# Editing a nanobody against a SEL1-like repeat protein

The target was a bacterial SEL1-like repeat protein, or possibly one domain of it. Its binding site lay mostly on helices and mixed hydrophobic side chains with polar and charged ones. All structures and binding effects described here were computed, and none was measured in a laboratory.

Target sequence: MRTSIVVISCVLLSANAALAQDCKDGLAAYATEDYPKAVTIFQPLAAKGDDCAQYQLGEMYMQGKGVPQDKARALELFKKAAAQGNQKAKLMAGFLERK

Starting nanobody: QVQLQESGGGLVQAGGSLRLSCAASGSTFTFNIAGWYRQAPGKEREFVAAILDKGLTDYADSVKGRFTISRDNAKNTVYLQMNSLKPEDTAVYYCAVFLMTGNSYEYWGQGTQVTVSS

Residues are numbered sequentially along each chain, without an antibody numbering scheme. Target residues are labelled as such, and all others belong to the binder. Each variant was built from and compared with the reference, the best design up to that point.

At the start, the binder's I33, F47 and CDR2 loop covered target L91, M92 and F95, and D58 formed a salt bridge with target R98. CDR3 met target Q56, Q87, K88 and L91.

## Position 105 in CDR3

The first edit was Y105P, at a tyrosine with no stable target contact. The predicted outcome for binding was an improvement, and the variant became the reference. The proline made no stable contact either, but the loop gained backbone hydrogen bonds from M100 to target Y55 and from T101 to target K88. N103 settled against target L27, while I33 lost target L91. Proline restricts the backbone, so it may have favored a CDR3 shape that suited the site.

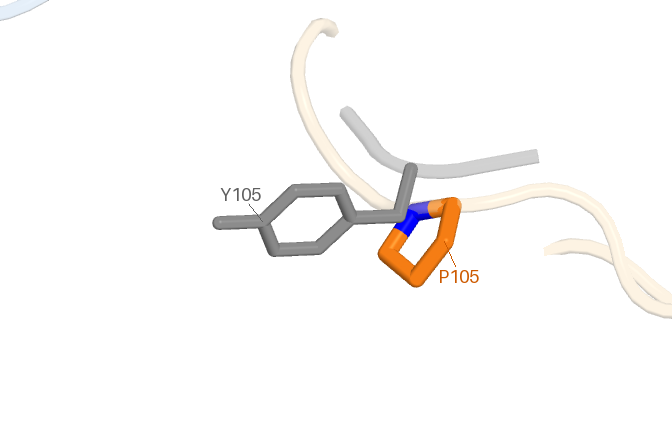
Y105P, with no target residue near enough to draw; close-ups show old side chains in gray, new ones in orange and target residues in blue. Throughout, dashed lines are the polar contacts of just the one model drawn; the text goes by what most predictions agree on, which may be fewer bonds.

## CDR2 and the helix bearing target F95

D58Y and G102R came together. D58 had rested on target F95 and R98, forming the salt bridge, and the backbone of G102 in CDR3 had hydrogen-bonded to target Q56. The double mutant was expected to bind far less avidly than the reference. No reliable pose emerged. Either the lost charge pair or crowding by arginine could have been responsible.

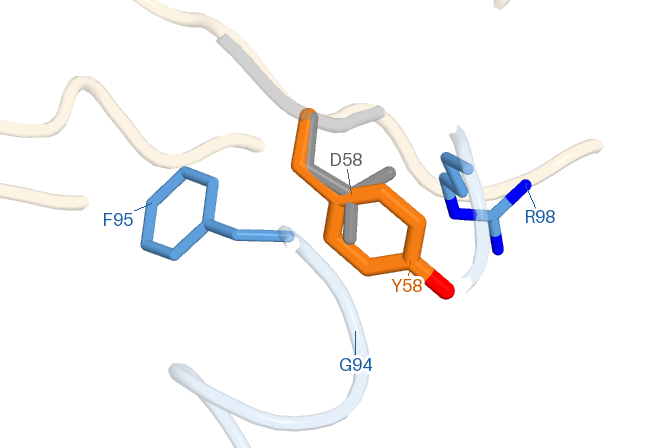
D58Y, overlaid on the reference pose, with target G94, F95 and R98.

L56F replaced a leucine lying against target F95 and K99. Taken alone, it was predicted to bind far less tightly, and the complex could not be modelled with confidence. A rigid ring may have fitted this spot less well than a branched aliphatic chain.

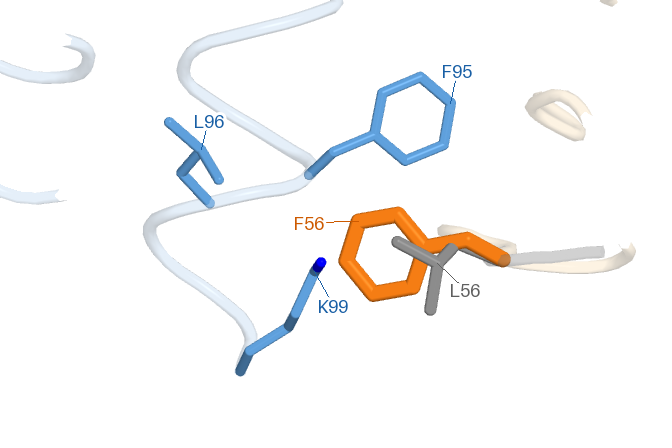
L56F, overlaid on the reference pose, with target F95, L96 and K99.

L52P altered a leucine nestled against target M92 and F95. The computed call on binding was strongly unfavorable, with no dependable pose. Proline has less reach and no backbone NH, so it could have both removed hydrophobic packing and distorted CDR2.

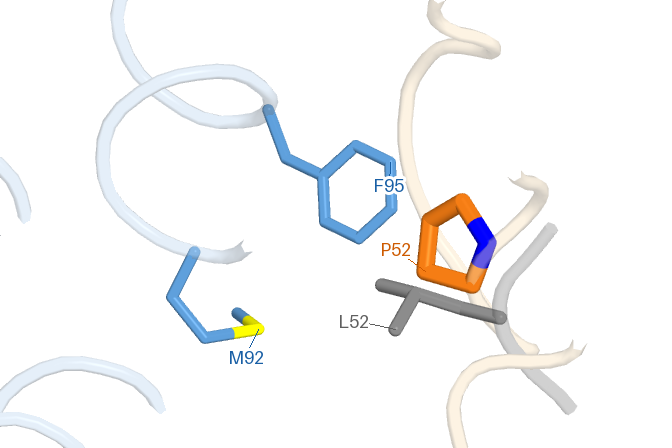
L52P beside target M92 and F95.

A50G removed a methyl group that touched target F95. With this edit, the modelled complex was weaker. Glycine only grazed target L91 and F95, although I33 regained target L91. The methyl had probably filled a small but useful space beside the aromatic ring.

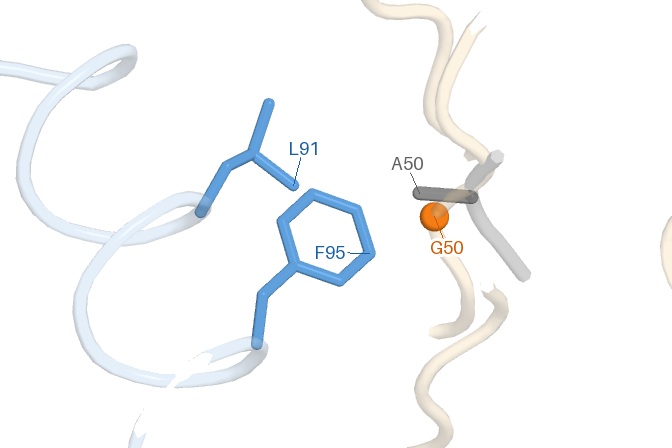
A50G with target L91 and F95.

## CDR3 near target Y30, and the CDR2 flank

T101L changed a threonine that lay against target Y30 and hydrogen-bonded through its backbone to target K88. The predicted result was better binding, and the edit was carried forward. Leucine kept both interactions and also reached target L27. Elsewhere, framework Y37 gained a hydrogen bond to target Q87, and D58 now sat on target G94 and F95. The longer, nonpolar side chain probably covered the patch at target L27 and Y30 more fully.

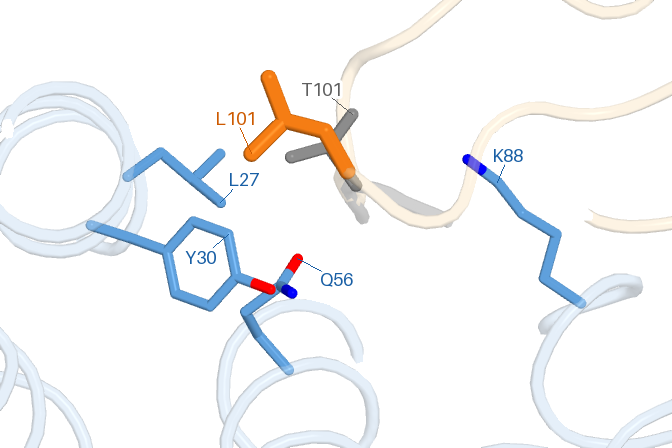
T101L with target L27, Y30, Q56 and K88.

The next variant paired D58P with Y59G. D58 had lain on target G94 and F95, whereas Y59 had no lasting contact. This mutant was expected to bind far less avidly, and it yielded no trustworthy pose. A proline followed by a glycine could have disrupted the strand leaving CDR2, though the two effects were not separated.

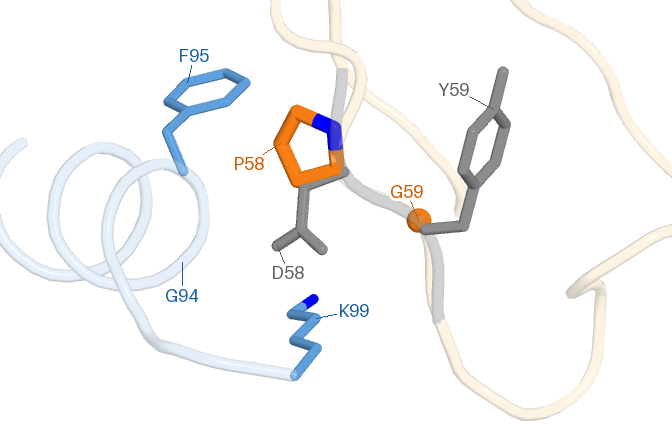
D58P and Y59G, overlaid on the reference pose, with target G94, F95 and K99.

T57A and E106F changed residues that only brushed target F95 and Q87, respectively. Together, they were predicted to bind less tightly than the reference. A57 remained marginal, F106 lay against target Q87 and K88, and S104 gained a backbone hydrogen bond to target K88. However, Y37 lost its bond to target Q87. The added contacts did not translate into a gain, and neither edit could be singled out.

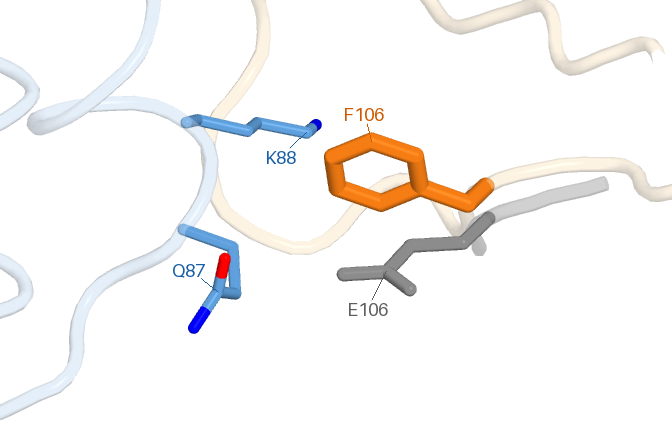
E106F beside target Q87 and K88.

L101W enlarged the leucine that covered target L27 and Y30 and made a backbone hydrogen bond to target K88. The computed verdict was strongly unfavorable. Tryptophan lost those interactions and merely skimmed target E59 and K88, and the Y37 hydrogen bond also disappeared. The patch apparently had room for leucine but not for a bulky indole.

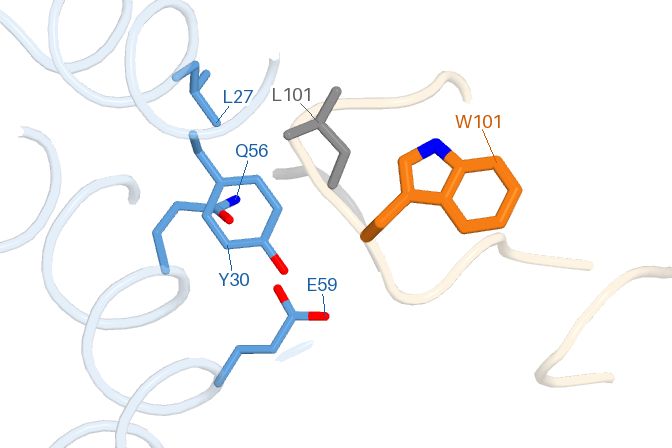
L101W with target L27, Y30, Q56 and E59.

## Side chains across the CDR loops

L52F returned to the leucine on target M92 and F95. When it was introduced, the predicted complex was weaker. Phenylalanine kept both partners and added target L91, but its neighbors rearranged. A50 lost target F95, F47 moved from target L91 to R98, and Y37 lost its hydrogen bond. New contacts, from I33 to target L91 and from E106 to the backbone of target Q87, evidently did not compensate. The ring may have wedged a close-fitting surface out of register.

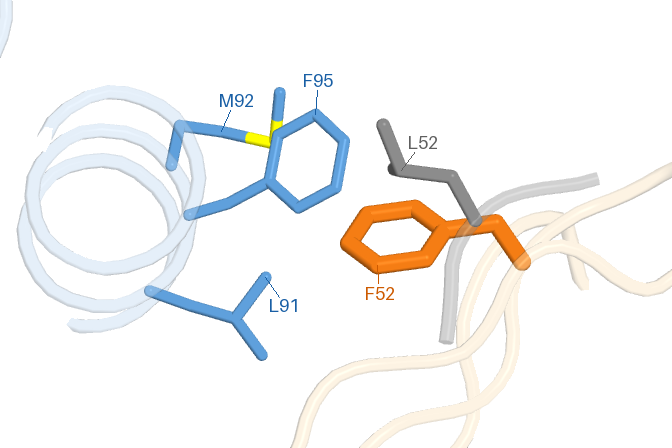
L52F with target L91, M92 and F95.

L56Q and N103A were made together, at residues resting on target F95 and L27, respectively. The predicted outcome was a steep decline in binding. Q56 of the binder still lay on target F95, but A103 scarcely reached target L27 and C52, and the Y37 bond was lost. A polar amide on the aromatic ring, a shortened side chain in CDR3, or both could have contributed.

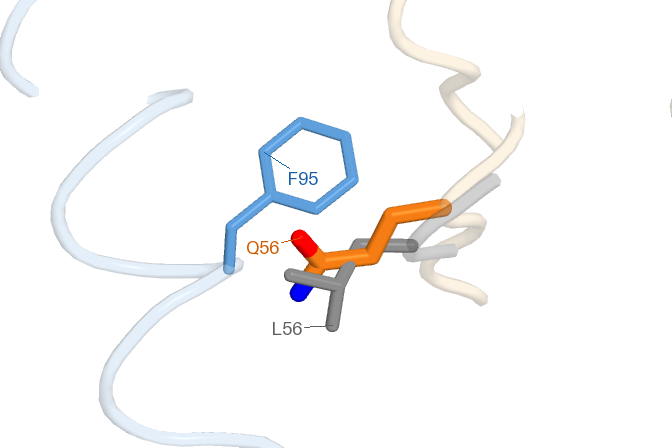
L56Q beside target F95.

G102A was combined with E106D. The glycine had offered a backbone hydrogen bond to target Q56, and the glutamate had only grazed target Q87. This mutant was expected to bind more avidly, and both edits entered the reference. Alanine preserved the hydrogen bond and added packing on target L27 and Y55, while D106 lightly touched target K88. The methyl plausibly filled a small gap, but neither edit was tested alone.

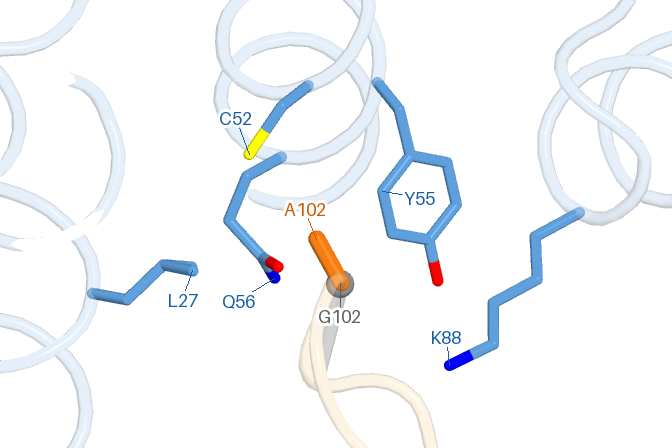
G102A with target L27, C52, Y55, Q56 and K88.

F31G removed a CDR1 ring that had no persistent contact with the target. By itself, it was predicted to bind about as tightly as the reference, and it was not kept. Glycine also stayed clear of the target, while D106 gained a salt bridge with target K88. The ring probably contributed little to binding.

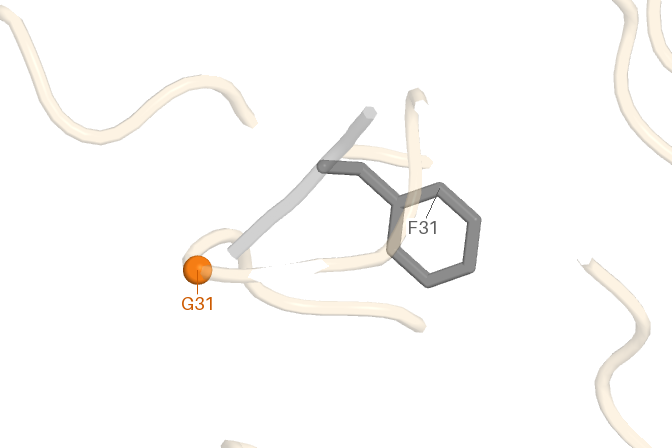
F31G, with the earlier binder overlaid on the new pose and no target residue near enough to draw.

## The CDR2 face and position 100

D58L replaced the aspartate on target G94 and F95 with a nonpolar residue of similar size. The computed call was unfavorable. Leucine kept both contacts, and T57 gained a backbone hydrogen bond to target R98, so the contacts did not explain the decline. A negative charge near that arginine may have helped even without a steady salt bridge.

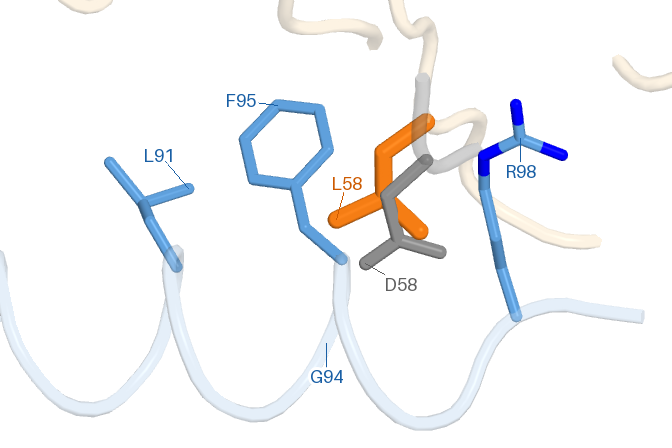
D58L with target L91, G94, F95 and R98.

I51F and L56F were then combined. I51 had had only a glancing contact with target F95, while L56 had lain on target F95 and K99. The modelled complex was much weaker. F51 made no stable contact, and F56 retained only target F95. I33 lost target M92 and F95, and A50 lost target F95. Meanwhile A50 and L52 picked up target L91, and F47 reached target R98. The face seemed to have shifted. L56F had already fared badly alone, so the share due to I51F was unclear.

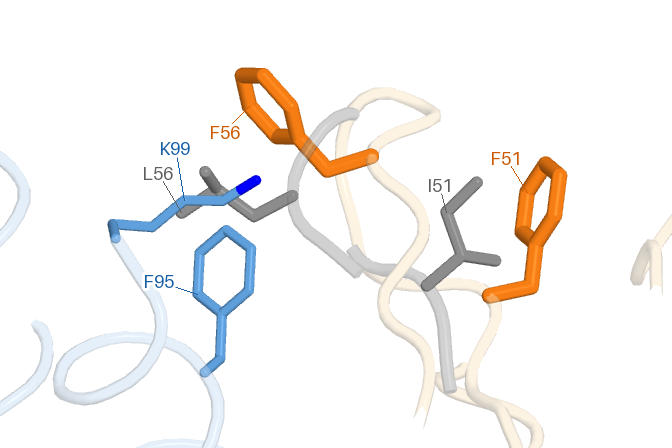
L56F and I51F with target F95 and K99.

I51L was a subtler edit to the same isoleucine at the edge of target F95. The predicted outcome was a decline. Leucine made no lasting contact, I33 again lost target M92 and F95, and F47 traded target L91 for R98. D58 gained target R98, and A102 gained target Q56. Isoleucine's branching close to the backbone may have helped hold the neighboring residues in place.

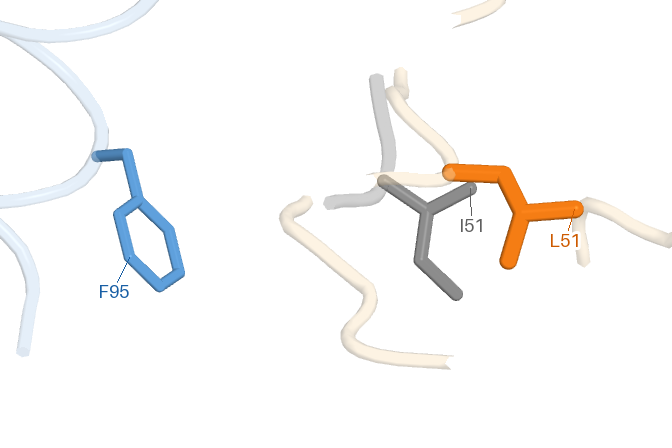
I51L near target F95.

M100H changed a CDR3 methionine that lay against target E59 and M92, with a backbone hydrogen bond to target Y55. The mutant was expected to bind less avidly than the reference. Histidine made only faint contact with target Y55, Q56, E59 and Q63, although A102 gained target C52. A short, polar ring probably could not follow the surface as flexible methionine had.

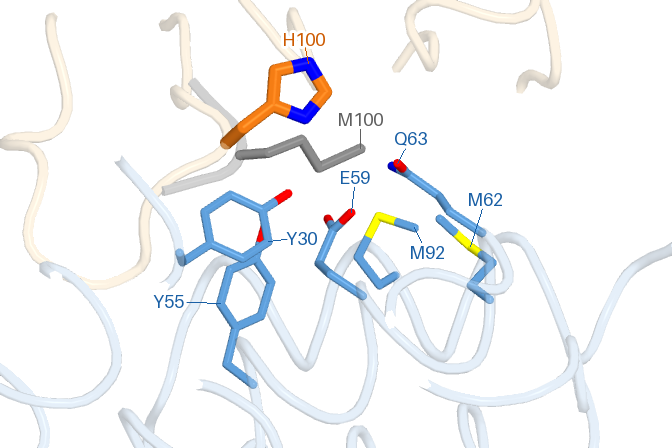
M100H with target Y30, Y55, E59, M62, Q63 and M92.

## The resulting design

The best design carried T101L, G102A, Y105P and E106D, all in CDR3. It was predicted to bind far better than the starting nanobody, with a confidently modelled interface.

Final sequence: QVQLQESGGGLVQAGGSLRLSCAASGSTFTFNIAGWYRQAPGKEREFVAAILDKGLTDYADSVKGRFTISRDNAKNTVYLQMNSLKPEDTAVYYCAVFLMLANSPDYWGQGTQVTVSS

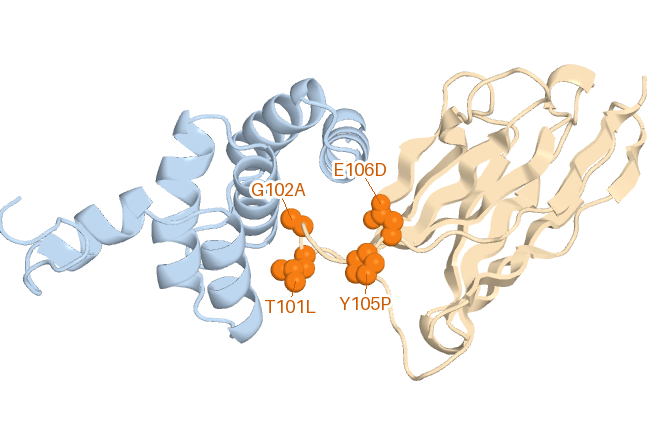
The final complex, with the target in pale blue, the binder in pale orange and side chains that differ from the start as orange spheres.

## What this target wants

Around target L91, M92 and F95, the predictions favored the existing hydrophobic surface of I33, F47, A50, L52 and L56. That meant a small methyl at 50 and leucines at 52 and 56, apparently supported by isoleucine at 51. Aspartate was preferred at 58. At the rim of the final model, Y37 hydrogen-bonded to target Q87 and D61 paired with target R98, although K64 placed a like charge near that arginine.

In CDR3, the predictions favored flexible methionine at 100, a medium-sized aliphatic residue at 101 against target L27 and Y30, and proline at 105, probably to shape the loop. Alanine at 102 and aspartate at 106 were favored as a pair. These choices accompanied backbone hydrogen bonds to target Y55, Q56 and K88, with F98 resting on target K88 and L91.

The predictions argued against aromatic rings at 52, 56, 100 and 101, proline within CDR2, and glycine at 50. Overall, they favored modest additions that preserved neighboring contacts over bulk that displaced them.